# Side-chain substitutions in a minibinder against a DUF2089 protein

The target is a DUF2089 domain-containing protein from Thermotogota: MARIVSRCPVCDSHLIVTELSCPSCGTVIRGKFELEEFFRLTPEQINFLRIFIKSRGNLSEVQKELGISYPTARARLESIVRTLGYEAEEVSQEQKINEILEKLEKGEVSAEEALEQIRRLKEQ

The starting design is an 82-residue minibinder: SGEREAIRIIESSGMPESARRNLVLLLMLVFVENNGEEEEGEEESEDIALVIELLMERLRRHYPKYRRPLRRIFRIVERVRS

Computed backbone of the complex, before any changes:
Amino acid sequence: MARIVSRCPVCDSHLIVTELSCPSCGTVIRGKFELEEFFRLTPEQINFLRIFIKSRGNLSEVQKELGISYPTARARLESIVRTLGYEAEEVSQEQKINEILEKLEKGEVSAEEALEQIRRLKEQ
Amino acid sequence: SGEREAIRIIESSGMPESARRNLVLLLMLVFVENNGEEEEGEEESEDIALVIELLMERLRRHYPKYRRPLRRIFRIVERVRS
Repeated sequence: MARIVSRCPVCDSHLIVTELSCPSCGTVIRGKFELEEFFRLTPEQINFLRIFIKSRGNLSEVQKELGISYPTARARLESIVRTLGYEAEEVSQEQKINEILEKLEKGEVSAEEALEQIRRLKEQ
Repeated sequence: SGEREAIRIIESSGMPESARRNLVLLLMLVFVENNGEEEEGEEESEDIALVIELLMERLRRHYPKYRRPLRRIFRIVERVRS
């Protein structure tokens, strides 16, 4: 049995649901239904979220189960929150990092220069 | 090594230079994270981890044509970070 596909394999657009069927009574529901925001998460993020819920929000238990550092576990949780669209606007440090990554992507700085700028954020 | 395997995938995938620069930075960040030096504090460790997550997310969003090679590279990165 396959898991639902949330992204178009050709163009990577978010898919919609147009038909649901009941296996018990054969009822078919047709329409245009959006998938829940949780379908935006990668399989790795879904696995993290399952462990997080199972641990009742205890991030220390998550880090131990996944064998990752606490800062990594926290960063992954923040990434999930952002992907779901729950983050409030204005994360100053995140905005500064994204500015550096934008310059890197445009070729305005090298990877080495980007790393240096990222490390300097702590010094300011 | 995981780093050489990731570089091989980068070189063979035909990714544009913009993606390559981001992936090079990703590998450098993972190296810094894994080889934590005496001068690293908890704050810098959290900053590095945050940048790694933001960068992977950005790569997935901006380069959908390269979803498969990116997934392979990210699996290597996660294995190395464990």

The site lies mainly on the target's C-terminal helices. There Ile97, Leu101, Leu104, Ala111, Leu115 and Ile118 form a hydrophobic patch, bordered by acidic Glu94 and Glu105 and basic Arg119 and Lys122. The binder meets it with helices 2 and 3.

All structures and outcomes here are computed predictions, with nothing measured at the bench. Each round is compared with the baseline, the best design up to that point.

## Round 1: S18H

The S18H variant's predicted affinity sinks below that of the start. Ser18, on binder helix 2, rests against target Glu105, and with histidine there the complex has no reliable pose. The imidazole may be too bulky for a spot that accommodates serine. Ser18 stays.

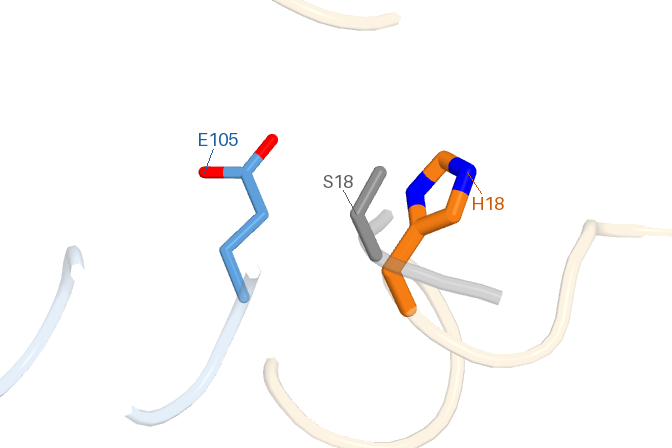
S18H beside target Glu105, with the old side chain in gray, the new one in orange and the target residue in blue. Only one of the repeated predictions is pictured each time, with dashes for its possible hydrogen bonds; the text goes by what most predictions agree on, which may be fewer bonds.

## Round 2: E57R

E57R likely favors complex formation and becomes the baseline. Glu57, on binder helix 3, only grazes target Ser79 and Thr83. Arginine finds no steady partner, and binder Leu25 loses touch with target Ile118, so the contacts do not explain the gain. A positive charge may simply sit better near target Glu94.

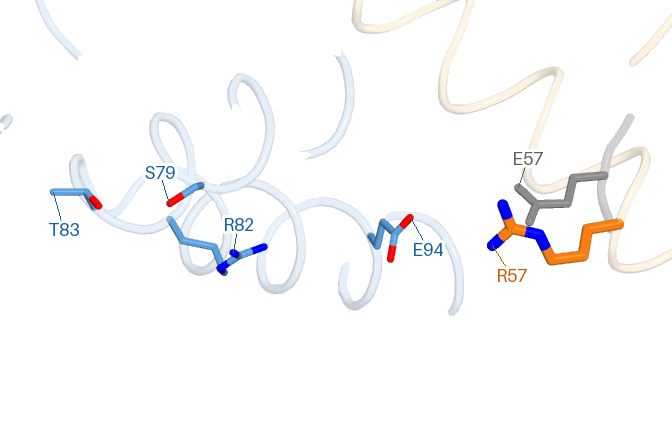
E57R with target Ser79, Arg82, Thr83 and Glu94.

## Round 3: V24I + L25W

With V24I + L25W, the binder is predicted to bind much less readily. On baseline helix 2, Val24 meets target Ala111 and Leu25 lies against target Leu104 and Leu115. The variant cannot be placed with confidence. Crowding of this patch is plausible, though either substitution could be responsible, and both are dropped.

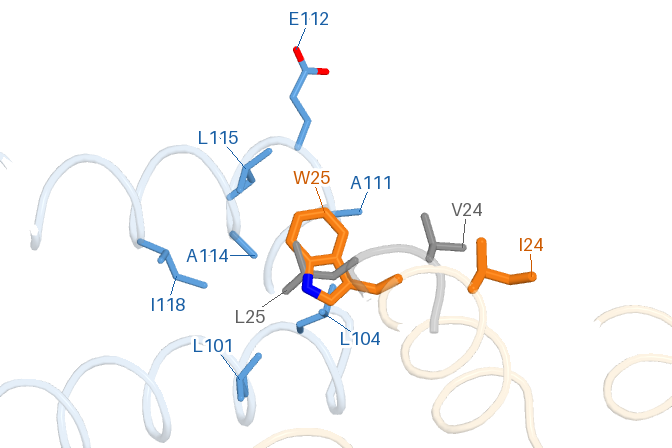
V24I + L25W among target Leu101, Leu104, Ala111, Leu115 and Ile118.

## Round 4: L55R

The modelled affinity of L55R falls far below the baseline. Leu55, on binder helix 3, packs against target Leu101, and arginine leaves the docking uncertain. It probably brings a charge into the hydrophobic patch, where shedding water is costly.

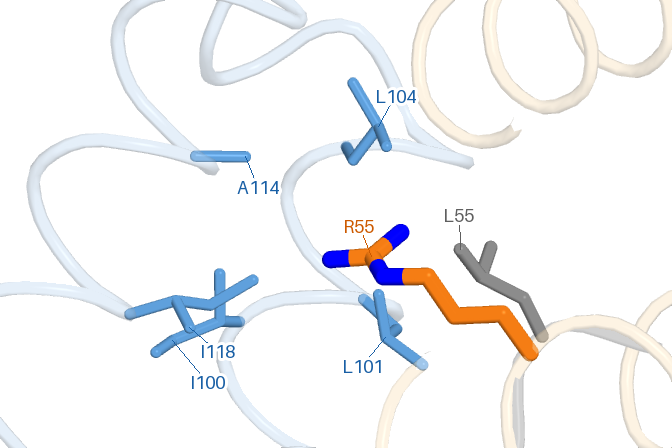
L55R overlaid on the baseline pose, near target Leu101, Leu104 and Ile118.

## Round 5: R58Q

R58Q likely disfavors complex formation strongly. Arg58 does two jobs on binder helix 3: it lies against target Leu101 and forms salt bridges with target Glu102 and Glu105. With glutamine, no dependable arrangement emerges. A shorter, neutral, polar side chain presumably gives up the bridges without offering good hydrophobic cover in return.

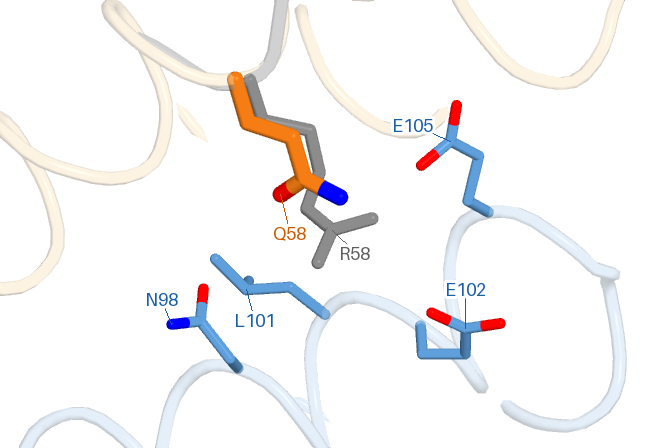
R58Q overlaid on the baseline pose, with target Asn98, Leu101, Glu102 and Glu105.

## Round 6: M28F + V51W

Carrying M28F + V51W, the binder is expected to engage the target far less readily. Met28 on its helix 2 spans target Ala111, Glu112 and Leu115, while Val51 on helix 3 touches target Ile97 and Ile118. The variant has no convincing binding mode. Rigid aromatic rings may not fit these seats, but their separate effects are unknown.

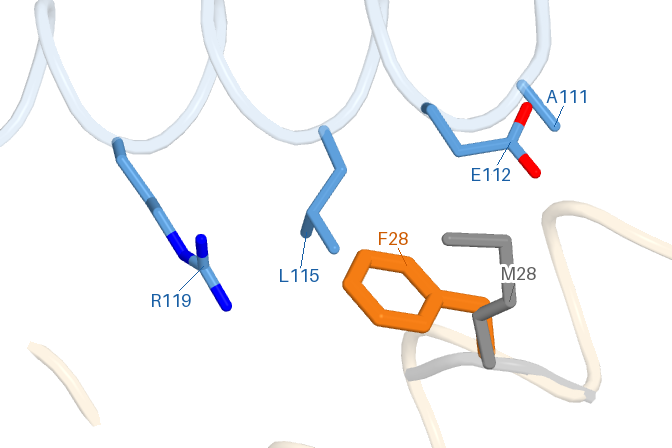
M28F overlaid on the baseline pose, with target Ala111, Glu112, Leu115 and Arg119.

## Round 7: L55V

The L55V variant's computed affinity stays level with the baseline. Valine keeps leucine's contact with target Leu101, and binder Glu44 gains one with target Lys122. Taken with L55R, this suggests that nonpolar character matters more here than exact length. Without a clear gain, Leu55 remains.

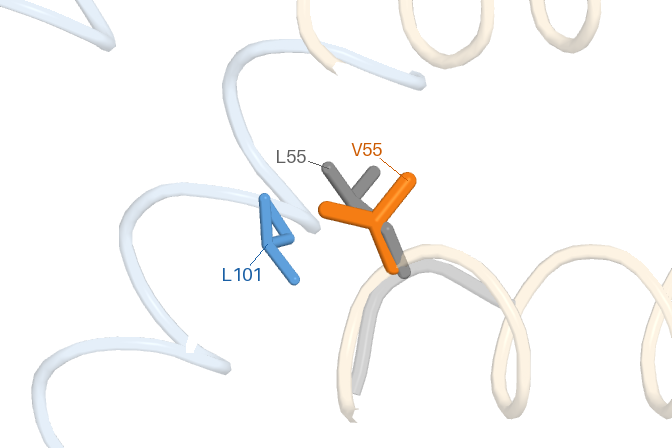
L55V next to target Leu101.

## Round 8: L54N

L54N likely disfavors complex formation. Leu54, on binder helix 3, leans on target Glu94 and Ile97, whereas asparagine only brushes those two and nearby Asn98 and Leu101. The amide resembles leucine in shape but is probably a poor partner for the hydrocarbon of Ile97.

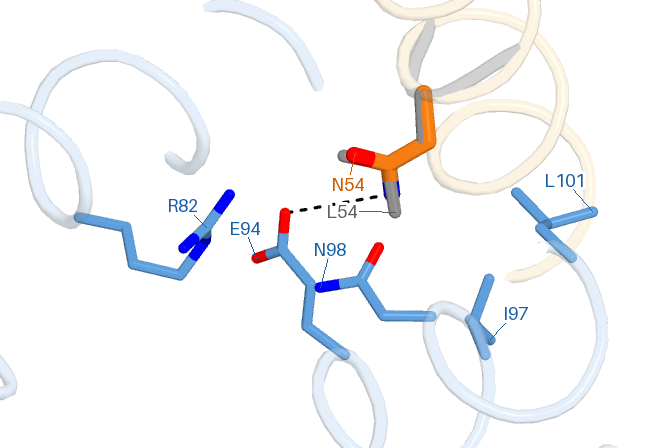
L54N with the old binder overlaid on the new pose, near target Glu94, Ile97, Asn98 and Leu101.

## Round 9: R21Y

With R21Y, the binder is predicted to bind far less readily. Arg21, on its helix 2, packs against target Leu104 and Gly107 and hydrogen-bonds to the backbone of Leu104 and Glu105. Tyrosine preserves the packing but loses the hydrogen bonds, which points to them as the important part. Carbonyls at the end of a helix are natural partners for a guanidinium group.

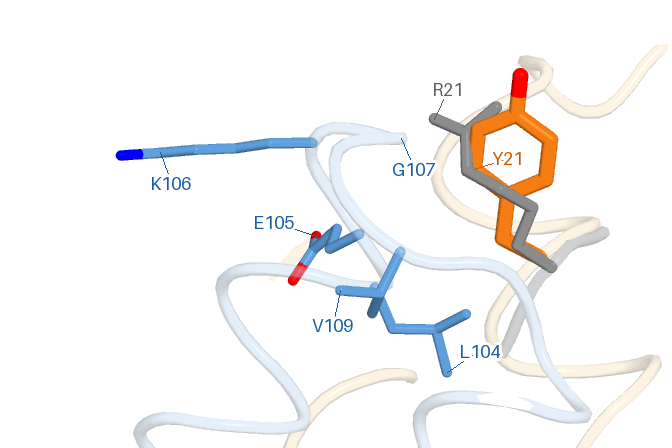
R21Y with target Leu104, Glu105, Lys106, Gly107 and Val109.

## Round 10: L55M + R57Y

The predicted affinity of L55M + R57Y drops below the baseline. Met55 still touches target Leu101, and Tyr57 reaches target Tyr70 and Pro71, where arginine has no steady contact. Meanwhile binder Leu54 shifts from target Ile97 to Leu101, and binder Tyr63 loses its packing against target Glu105. The rearrangement may cost more than the new contacts return, though neither substitution can be blamed alone.

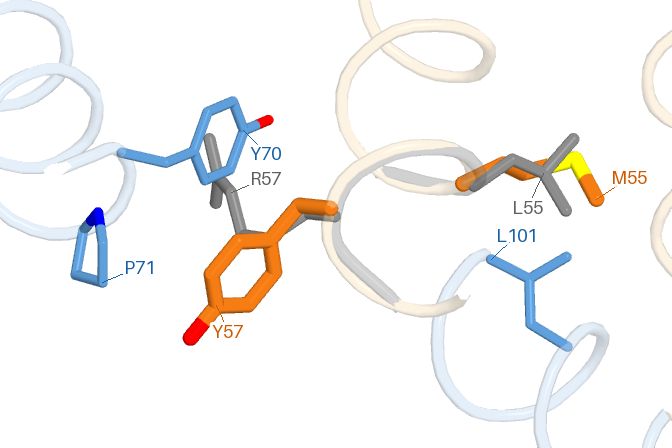
L55M + R57Y with the old binder overlaid on the new pose, near target Tyr70, Pro71 and Leu101.

## Round 11: D47T + R58S

D47T + R58S likely hinders complex formation severely. Asp47, on binder helix 3, only skims target Gln93 and Lys122, while Arg58 engages target Leu101, Glu102 and Glu105. The variant's placement is unresolved. Serine is probably too short to replace arginine's contacts, in keeping with R58Q, but threonine may contribute too.

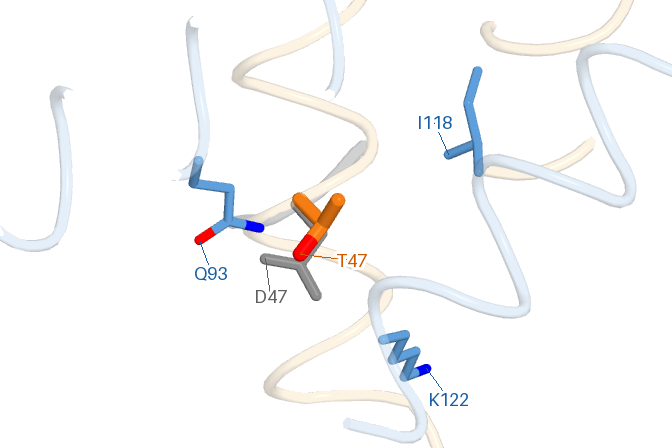
D47T overlaid on the baseline pose, with target Gln93, Ile118 and Lys122.

## Round 12: M28Y + R58I

Given M28Y + R58I, the binder is expected to bind much less readily, and no trustworthy pose results. Tyrosine puts a stiff ring where flexible Met28 follows target Ala111, Glu112 and Leu115. Isoleucine is nonpolar like target Leu101 but cannot form Arg58's salt bridges. This round does not separate the two effects.

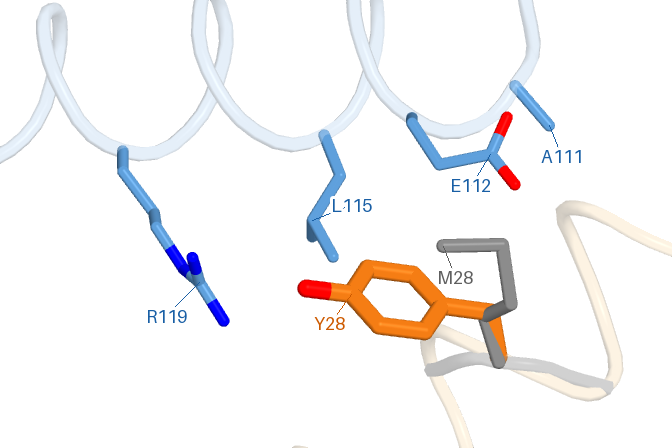
M28Y overlaid on the baseline pose, with target Ala111, Glu112, Leu115 and Arg119.

## Round 13: V51M + R58A

The V51M + R58A variant's modelled affinity sinks far below the baseline, and its orientation is uncertain. Methionine may overfill Val51's place against target Ile97 and Ile118. Alanine removes Arg58's charge along with most of the surface that covers target Leu101. Either could account for the loss.

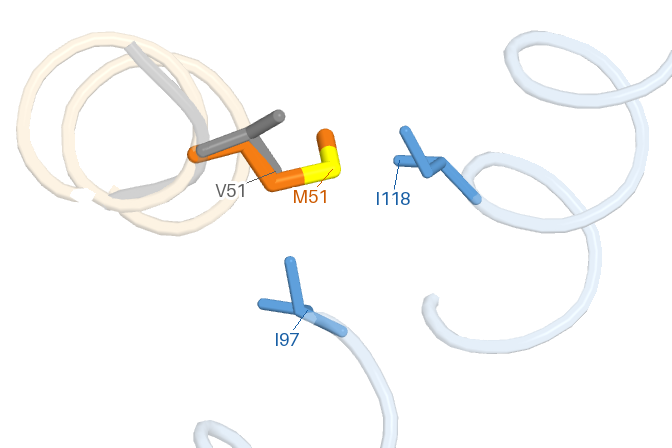
V51M overlaid on the baseline pose, with target Ile97 and Ile118.

## Round 14: Y63K

Y63K likely leaves complex formation unaffected. Tyr63, in a binder loop, packs against and hydrogen-bonds to target Glu105, while lysine holds no lasting contact. Binder His62 also loses its hydrogen bond to Glu105, but binder Asn22 gains both a bond and packing there, which may compensate. Tyr63 is retained.

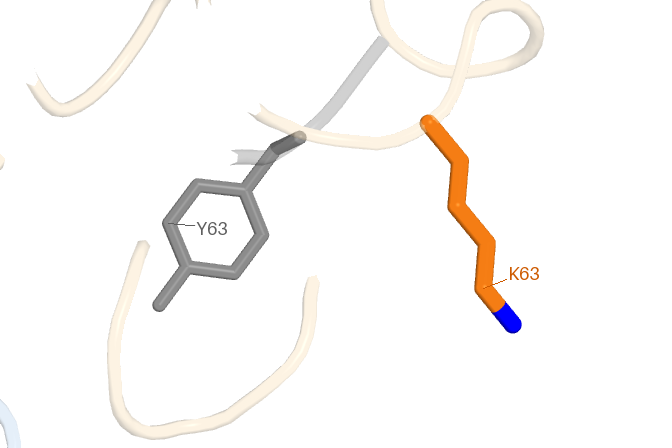
Y63K with the old binder overlaid on the new pose and no target residue close enough to draw.

## Round 15: D47I

With D47I, the binder is predicted to bind more readily, and the substitution joins E57R in the baseline. Where aspartate hardly reaches the target, isoleucine packs against Gln93, Leu121 and Lys122. Target Lys122 also gains a salt bridge from binder Glu33 and contact with binder Ile48, while binder Leu25 regains target Ile118. The branched hydrocarbon seems to extend the hydrophobic interface, using the aliphatic stems of glutamine and lysine as well as the leucine.

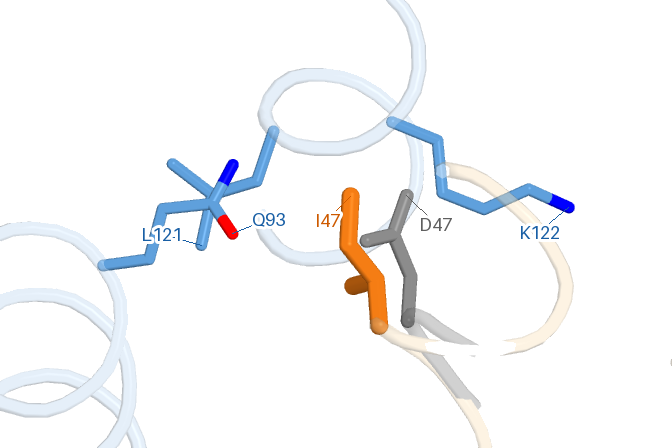
D47I with target Gln93, Leu121 and Lys122.

## Round 16: L50R

The computed affinity of L50R falls far below the new baseline. Leu50, on binder helix 3, sits against target Glu94 and Ile97, and the arginine variant does not dock reliably. Although Glu94 offers a possible salt bridge, nonpolar cover for Ile97 appears to matter more.

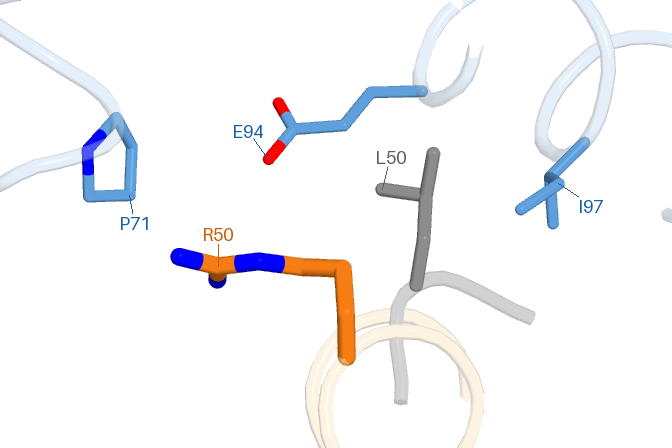
L50R with target Pro71, Glu94 and Ile97.

## Round 17: R21Q + L25P

R21Q + L25P likely disfavors complex formation heavily, leaving no well-defined pose. Glutamine may fall short of the backbone of target Leu104 and Glu105, which Arg21 reaches. Proline removes the leucine that meets target Leu104, Ala114, Leu115 and Ile118, and could distort binder helix 2. Both are plausible causes.

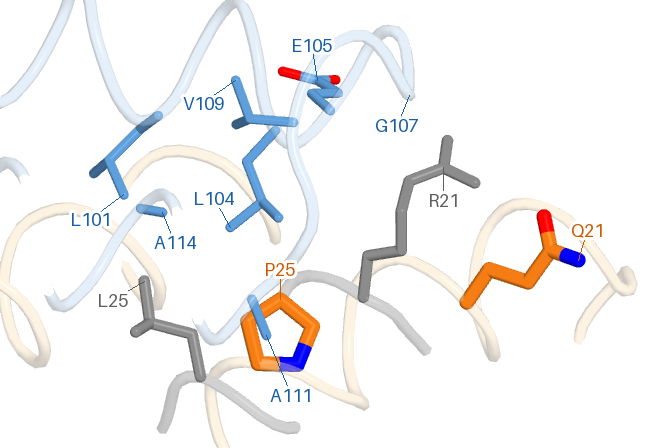
R21Q + L25P with target Leu104, Glu105, Gly107, Ala111 and Ala114.

## Round 18: N22L + R58I

With N22L + R58I, the binder is predicted to bind more readily, and both substitutions are kept. Asn22, on its helix 2, makes only glancing contact with target Leu101, Leu104 and Glu105, whereas leucine packs against the latter two. Ile58 keeps contact with target Leu101 but gives up arginine's packing against Glu105 and its salt bridges to Glu102 and Glu105.

Those bridges are therefore dispensable in this setting, perhaps because hydrophobic packing replaces them. R58I also appears in the poor variant of round 12, but with a different partner and baseline, so the credit here belongs to the pair.

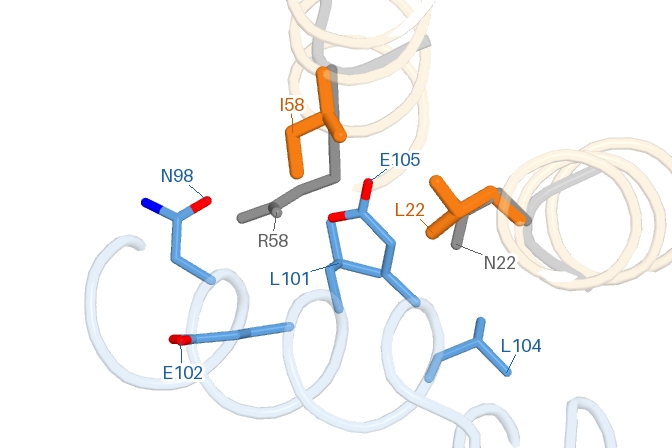
N22L + R58I with target Leu101, Glu102, Leu104 and Glu105.

## The final design: N22L + D47I + E57R + R58I

The best design overall, predicted to bind far better than the start, is: SGEREAIRIIESSGMPESARRLLVLLLMLVFVENNGEEEEGEEESEIIALVIELLMRILRRHYPKYRRPLRRIFRIVERVRS

Its modelled interface is confident. At the borders, binder Arg57 now forms a salt bridge with target Glu94, and binder Glu33 pairs with target Arg119.

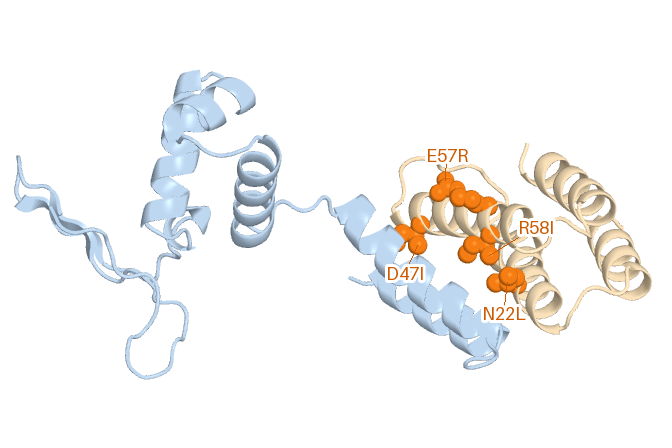
The final complex, with the target in pale blue, the binder in pale orange and the side chains changed by N22L, D47I, E57R and R58I as orange spheres.

## What this target wants from a binder

The predictions favor a broad aliphatic face over the target's hydrophobic patch. Binder helix 2 supplies Val24, Leu25 and Met28 around target Leu104, Ala111 and Leu115. Helix 3 supplies Leu50, Val51 and Leu54 around target Ile97, with leucine or valine at 55 against target Leu101. Extending this face is favored, both with Ile47 toward target Lys122 and with Leu22 and Ile58 together.

Among the binder's polar contacts, Arg21's hydrogen bonds to the target backbone look especially valuable. Position 57 prefers arginine to glutamate, while Tyr63 can give way to lysine. Position 58 seems to need substantial hydrocarbon against target Leu101, from arginine's stem or from isoleucine alongside Leu22.

The predictions disfavor arginine at binder positions 50 and 55, asparagine at 54, glutamine at 58, histidine at 18 and tyrosine at 21. Aromatic rings at 25, 28 and 51 and proline in helix 2 also look best avoided, although that evidence comes only from paired substitutions.